Engineer: What stands out at this site is the target's only tryptophan, set in a helix among leucines. The target is the tetracyclin repressor-like C-terminal domain-containing protein from Mycobacterium pseudoshottsii, and the binder is a 77-residue minibinder.

Target sequence: MHHYYGTKQQLFAAAIQIPIDPTVVLEQIVETPVDELGLKLPSVLLPLWDSELGTGLVSTLRALMAGTESNLARSFLQEVVTSEVGSRVDSPTGTGRIRAQFVASQLLGVVMARHIVKIEPFASLPADQVAQAIAPTLQRHLTGELPEEIAS

Starting binder sequence: SRRVRRIRRRAERIARRGMRRLERLAEEADDDDDDGSALAGLSPESFIAAYYFFLTLAIVILAILDQLRRRREEERS

The predicted pose of the binder on its target:
């Protein structure tokens, strides 16, 4: 009973496997040296979000911004963030969480500018060009010096 | 790898917990019969796409945190 239509999650994964396998994304990130993540992250994620699966992403983000669905999706995102901050598994004392948050917020801004606001010519730039342009900034968030107030 | 599987399982738990909450709120919106609710218009495809968006986000965050923690441990040793 469960092996063909047991959960909505499994059915959806079977129907749209081509652009997203979260394990593949995870492996690419884990196997990439930290000094190369500033380029690797947008190089993997921007084409994914530009793909046909990105249509669902854009619809979800529009709903998040439009009102009552924003409470639901915001609560879901906060649960992910809260689980990381209060993580029982990894309680890192360093700056990793805030660095990851700087990177995530920048990538979210890129997605919103390209797919929701559609600022031209930015939205029409090839994803690989955008990735190369923002990579130094993302890398600075990941491995560069942070303002003293945040670093301590 | 073993590290990859552990991170994936943790991300899946986080995403499932969030999606159960989303399902509860969608069911409550249907019971209210509120045409103005954006949740009332949520299709199965959009719901599944939201799950995969959040699962991917959780995986990326956990993987970045894992990599940054490992770099710090190497610098201290």
């Amino acid at each position: 009973m469960h092996h063909y239509y047991g959960t909505k999650q499994q059915l959806f994964a079977a129907a749209i496997q081509i652009p997203i396998d979260p394990t593949v994304v995870l492996e690419q990130i884990v196997e990439t040296p930290v000094d190369e993540l500033g380029l690797k992250l947008p190089s993997v994620l921007l084409p994914l979000w530009d793909s046909e699966l990105g249509t669902g992403l854009v619809s979800t983000l529009r709903a998040l911004m439009a009102g009552t669905e924003s409470n639901l999706a915001r609560s879901f995102l906060q649960e992910v963030v809260t689980s990381e901050v209060g993580s029982r598994v990894d309680s890192p004392t360093g700056t990793g969480r805030i660095r990851a948050q700087f990177v995530a917020s920048q990538l979210l801004g890129v997605v919103m500018a390209r797919h929701i606001v559609k600022i031209e010519p930015f939205a029409s730039l090839p994803a690989d060009q955008v990735a190369q342009a923002i990579a130094p900034t993302l890398q600075r968030h990941l491995t560069g010096e942070l303002p003293e107030e945040i670093a301590s | 790898s073993r590290r990859v599987r552990r991170i994936r399982r943790r991300a899946e738990r986080i995403a499932r917990r969030g999606m159960r909450r989303l399902e509860r709120l969608a069911e409550e919106a249907d019971d209210d019969d509120d045409d103005g609710s954006a949740l009332a218009g949520l299709s199965p495809e959009s719901f599944i796409a939201a799950y995969y968006f959040f699962l991917t986000l959780a995986i990326v965050i956990l993987a970045i945190l894992d990599q940054l923690r490992r770099r710090r441990e190497e610098e201290r040793s």

Analyst: That tryptophan is Trp49, flanked by Leu45, Leu48 and Leu53. Every structure and every outcome here is computed by a model, not measured, so whether any of these designs really binds is unknown. The model finds no settled placement for the starting binder, so its contacts can't be read yet.

Engineer: The first trial is L65R, in the binder's second helix. What does arginine do there in place of leucine?

Analyst: Predicted binding is essentially unchanged, and the parent sequence stays as it is. Neither version has a dependable placement, so no contact explains the result.

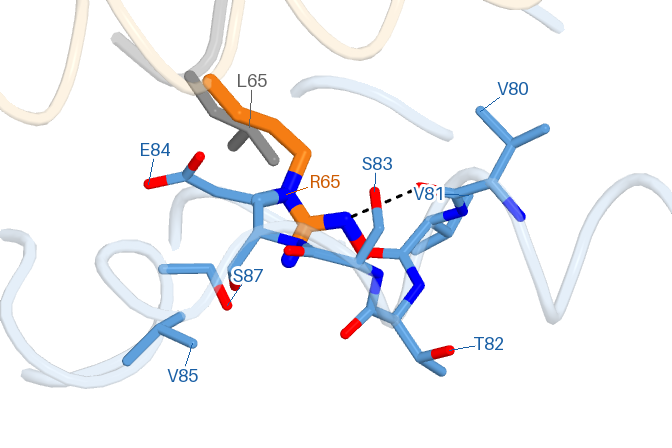
Close-up of L65R, with the old side chain gray, the new one orange and target residues, including Val81, Glu84 and Val85, blue. In every panel, a dashed line is a polar contact in that particular model; the text counts only contacts that most of the models share.

Engineer: Next is I48V, a small trim of a greasy side chain near the start of helix 2.

Analyst: The modelled interface neither improves nor deteriorates, so Ile48 stays. The placement is still unsettled. The two side chains differ little in size and character, which may be why nothing moves.

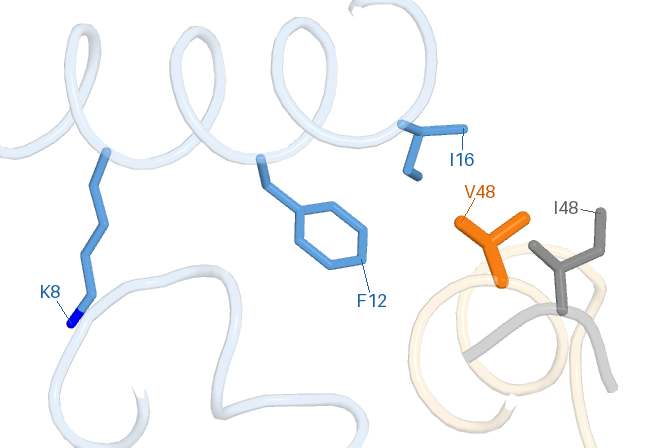
Close-up of I48V with target residues Lys8, Phe12 and Ile16.

Engineer: Then four mutations together, all in helix 2: A49F/T56V/A63W/R69K.

Analyst: Computed binding goes down, and none of the four is kept. Without a reliable pose before or after, the loss can't be assigned to any one of them.

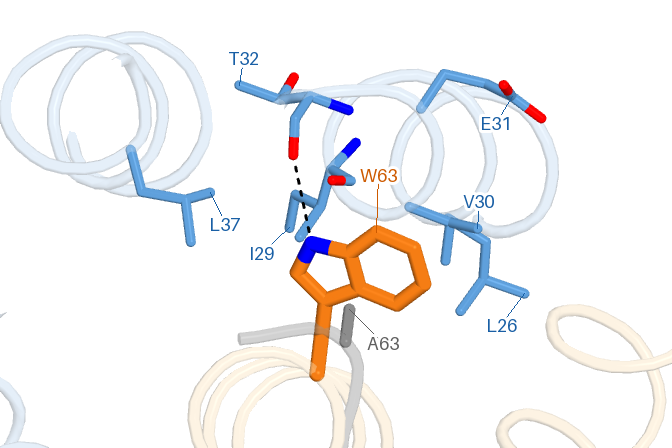
Close-up of A63W with target residues including Ile29, Val30 and Leu37.

Engineer: A38L enlarges a side chain in the loop between the helices. Does the extra bulk matter?

Analyst: It comes out level with the parent sequence in the prediction, so Ala38 remains. Contacts offer no explanation, since neither pose can be trusted.

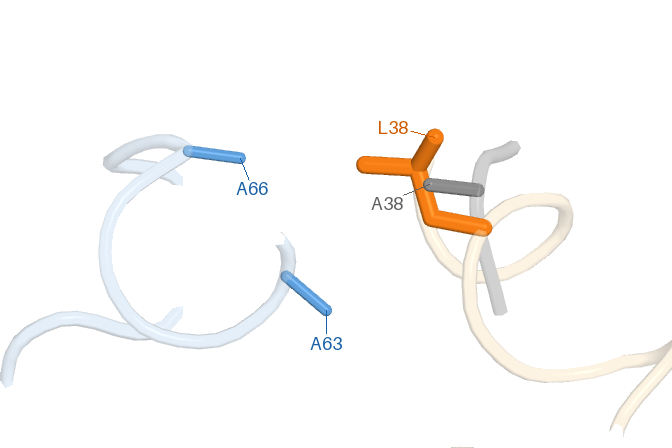
Close-up of A38L, the old binder laid onto the new pose, with target residues Ala63 and Ala66.

Engineer: A15L makes a similar enlargement, this time in helix 1.

Analyst: Predicted affinity falls, and Ala15 is retained. This is a single mutation, so the drop belongs to leucine at 15, but the model shows no dependable contacts that would say why.

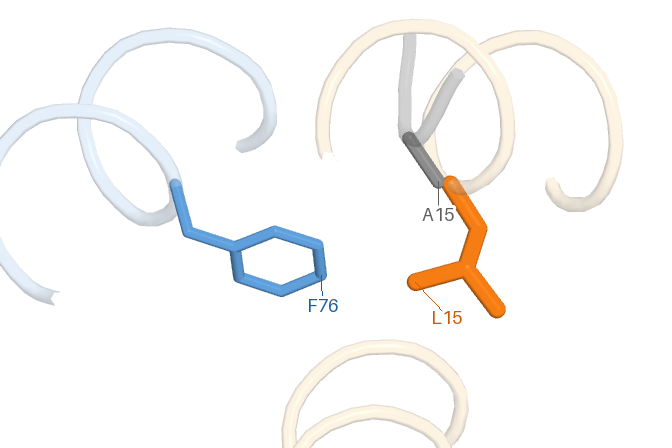
Close-up of A15L with target residue Phe76.

Engineer: T56I swaps a polar side chain in helix 2 for a greasy one of similar size.

Analyst: The modelled interface improves, and T56I is carried forward. Thr56 had no readable contacts, whereas Ile56 rests against the target's Leu48. A likely reason is that a fully greasy side chain suits this leucine-rich surface better than threonine's hydroxyl. T56V came out behind earlier, but only alongside three other mutations, so it doesn't settle the point.

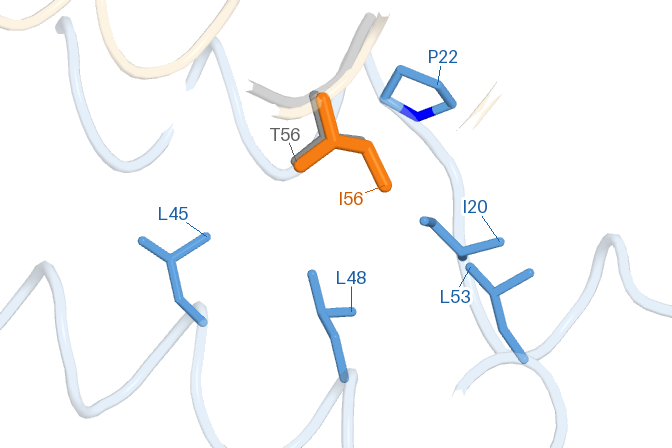
Close-up of T56I with target residues including Pro22, Leu45, Leu48 and Leu53.

Engineer: Now R17G/F54G/L55R/L57I, one mutation in helix 1 and three in helix 2.

Analyst: It comes out behind in the prediction, and the parent sequence stands. There, Arg17 forms a salt bridge with Glu79, Phe54 sits against Leu64 and Phe76, Leu55 against Pro22, and Leu57 against Phe76 and Leu77. The variant has no trustworthy pose. Giving up a charge pair and a large aromatic probably hurts, though the four effects can't be separated.

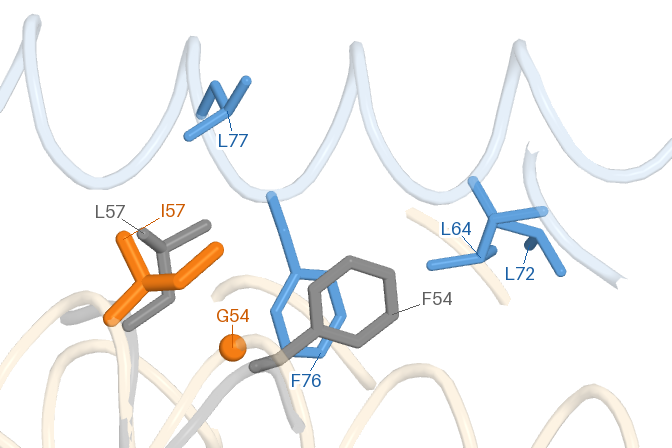
Close-up of F54G and L57I with target residues Leu64, Leu72, Phe76 and Leu77.

Engineer: Back to position 65, with L65K alone.

Analyst: Predicted binding is reduced, so Leu65 stays. It lies against Glu84 and Gly96, and with lysine the placement is lost. Lysine's charge could in principle suit Glu84, but the prediction doesn't bear that out. Arginine here made no difference in the starting sequence, so the contacts leave the drop unexplained.

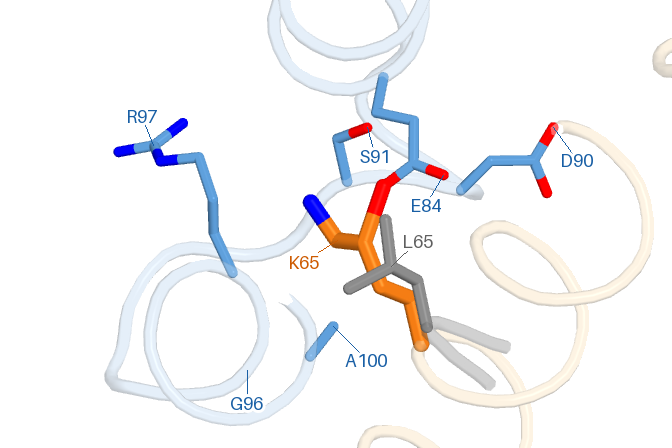
Close-up of L65K with target residues including Glu84, Asp90, Gly96 and Arg97.

Engineer: Y51D/F53K/L57M changes three helix 2 residues, two of them aromatic.

Analyst: Computed binding goes down sharply, and nothing is kept. Tyr51 touches Gln9, Leu57 covers Phe76 and Leu77, and Phe53 fills the space around Trp49, Leu57, Thr60, Leu61 and Leu64. No reliable pose survives. Lysine's charge in that greasy pocket is a plausible cause, but the trial doesn't isolate it.

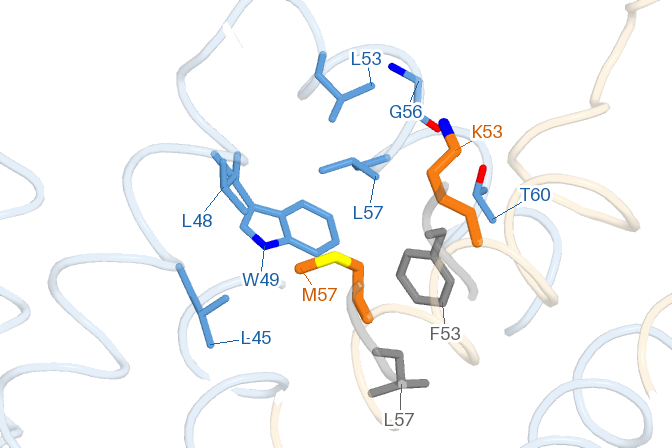
Close-up of F53K and L57M, the variant laid onto the earlier design's pose, with target residues including Trp49, Leu53, Leu57 and Thr60.

Engineer: A38P returns to the loop, with proline this time.

Analyst: Predicted affinity rises, and Pro38 joins the parent sequence. Its own contacts don't explain the gain: Ala38 only grazes Glu69, and Pro38 has no lasting contact at all. Elsewhere, the binder's Leu65 now meets Arg97, and the side chain of Gln67 hydrogen-bonds to the backbone of Ile29.

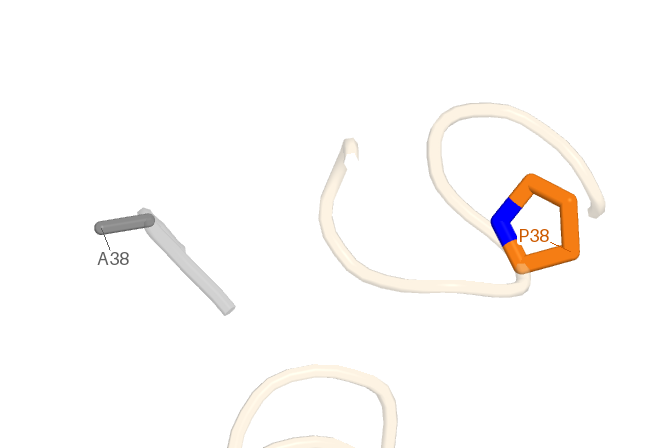
Close-up of A38P, the old binder laid onto the new pose, with no target residue near enough to be drawn.

Engineer: S46D/F47Y/L57Y, all in helix 2, puts a tyrosine where isoleucine and methionine have already been tried.

Analyst: The modelled interface improves by a wide margin, and all three mutations are carried forward. Position 46 touches nothing before or after, and Tyr47 loses Phe47's contact with Tyr5. Leu57 lay against Phe76 alone. Tyr57 covers Phe76, Leu77 and Val80, and its side chain hydrogen-bonds to the backbone of Leu77. A larger aromatic with a polar end seems to suit this spot, although the three mutations are untested apart. Some contacts made by Arg17, Leu68 and Arg71 disappear.

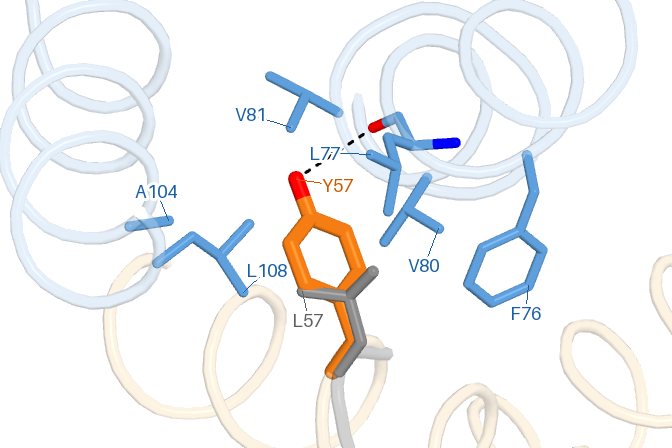
Close-up of L57Y with target residues including Phe76, Leu77, Val80 and Ala104.

Engineer: E23R/F53L/Q67K touches helix 1 once and helix 2 twice.

Analyst: This one falls far behind in the prediction, and the parent sequence is unchanged. Glu23 makes only a faint contact with Tyr5, which arginine loses. Leu53 keeps Trp49, Leu57 and Thr60 but gives up Leu61, Leu64 and Leu108. The side chain of Gln67 hydrogen-bonds to the backbone of Ile29, Val30 and Thr32, and Lys67 drops the bond to Ile29. Leucine's smaller, non-aromatic side chain may leave the pocket underfilled, but the blame can't be divided.

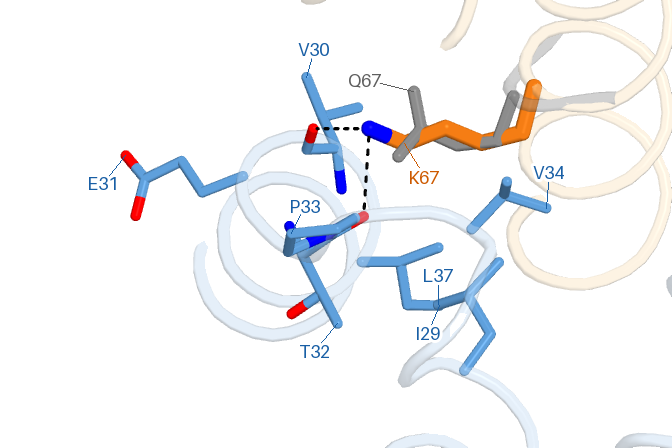
Close-up of Q67K with target residues including Ile29, Val30, Thr32 and Leu37.

Engineer: G18Y/I48D/L65I/E75R has one mutation in helix 1 and three in helix 2.

Analyst: Predicted binding is improved, and all four become part of the parent sequence. Gly18 hardly reaches Leu72 and Phe76. Tyr18 covers both, along with Ser75 and Glu79, and its side chain hydrogen-bonds to Ser75's side chain and backbone. Ile65 trades Gly96 for Val89 and Asp90 while keeping Arg97. Asp48 loses faint contacts with Ala14 and Ile18, and position 75 touches nothing either way. The new tyrosine's size probably helps, though no trial tests it alone.

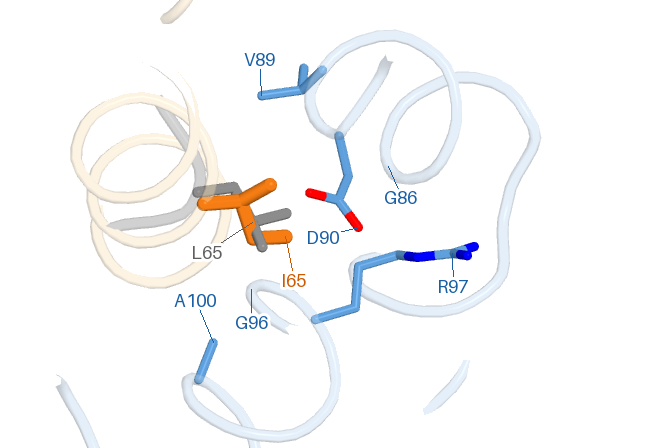
Close-up of L65I with target residues including Val89, Asp90, Gly96 and Arg97.

Engineer: D30V/L39I/A50G spans the end of helix 1, the loop and helix 2.

Analyst: Computed binding goes down, so all three are dropped. Position 30 makes no contact in either version. Leu39 brushes Ala63, while Ile39 settles against Glu69. Ala50's backbone hydrogen bond to Thr60 is lost with glycine, although Asp46's backbone picks up a bond to the same residue. Phe53 also loses Leu57 and Thr60, and that thinner greasy contact may contribute.

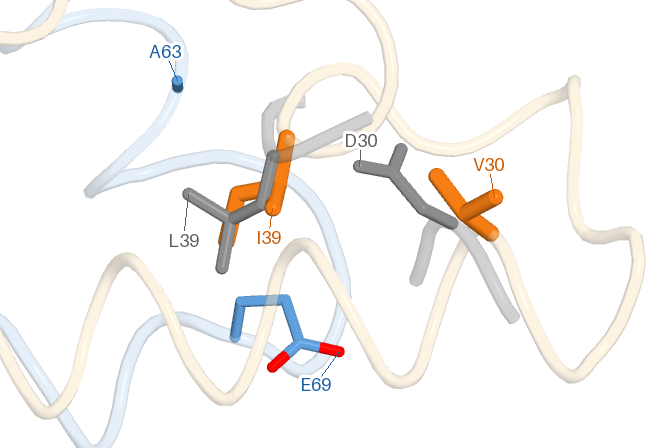
Close-up of L39I and D30V with target residues Ala63 and Glu69.

Engineer: L55F, alone, puts an aromatic in helix 2 where leucine faces the target.

Analyst: Predicted binding is unchanged, and Leu55 is kept. Both side chains sit against Pro22, and both are large and greasy, which probably explains the tie. Small gains and losses elsewhere show no clear direction.

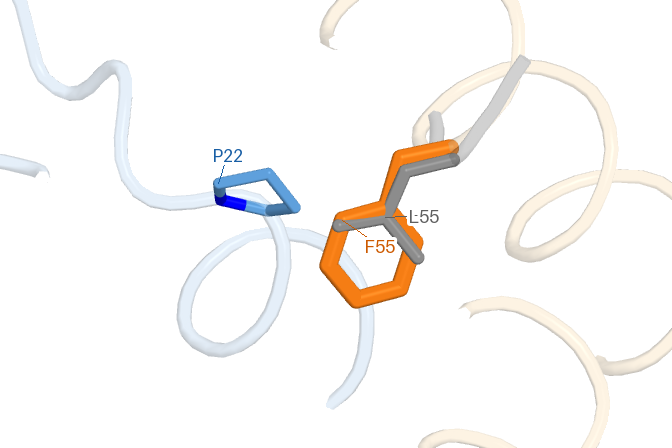
Close-up of L55F with target residue Pro22.

Engineer: And P38V, alone, in the loop?

Analyst: The prediction puts it level with the parent sequence, so Pro38 stays. Proline touches Ala63 and Ala66, and valine keeps only Ala63. That loss appears to cost little.

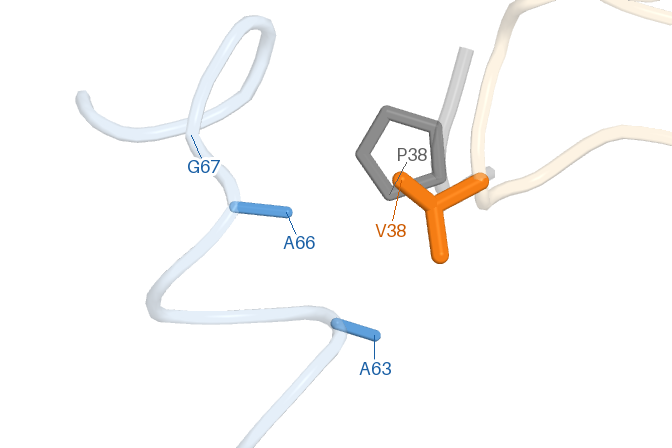
Close-up of P38V with target residues Ala63, Ala66 and Gly67.

Engineer: Which sequence does that leave as the best?

Analyst: The one that gained G18Y/I48D/L65I/E75R, on top of T56I, A38P and S46D/F47Y/L57Y. It comes out far ahead of the starting binder in the prediction, and its modelled interface is now a confident one.

Best binder sequence: SRRVRRIRRRAERIARRYMRRLERLAEEADDDDDDGSPLAGLSPEDYDAAYYFFLIYAIVILAIIDQLRRRREERRS

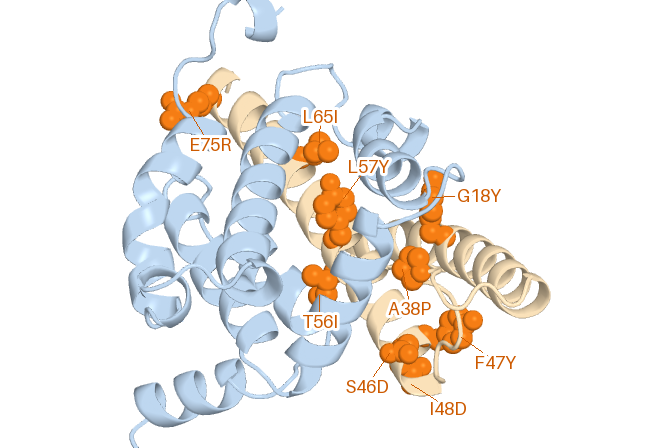
The whole final complex, target pale blue and binder pale orange, with the side chains that differ from the start as orange spheres.

Engineer: So what does this target want from a binder?

Analyst: The predictions favor a greasy second helix with aromatics at key points. Phe53 belongs against Trp49, Leu57, Thr60 and Leu64; both groups that replaced it, with lysine or leucine, fell far behind. Position 57 seems to want tyrosine, since the groups carrying isoleucine or methionine there lost. Position 56 favors isoleucine over threonine, the clearest single gain in helix 2. Position 55 accepts leucine or phenylalanine against Pro22.

At 65, a greasy side chain looks safest: lysine lost on its own, although arginine was neutral in the starting sequence. Gln67 is worth keeping for its hydrogen bonds to the target's backbone, with the caution that its replacement was tested only in a group.

In helix 1, Tyr18 looks useful beside Leu72 and Ser75, and Ala15 should not become leucine. Arginines at 8, 17, 71 and 72 pair with the target's Asp21, Glu79, Asp35 and Asp90; of these, only Arg17 was ever replaced, in a losing group. The loop at 38 gained from proline, yet valine does as well there.

What to avoid, then, is charge or lost bulk where the second helix meets the target's greasy surface.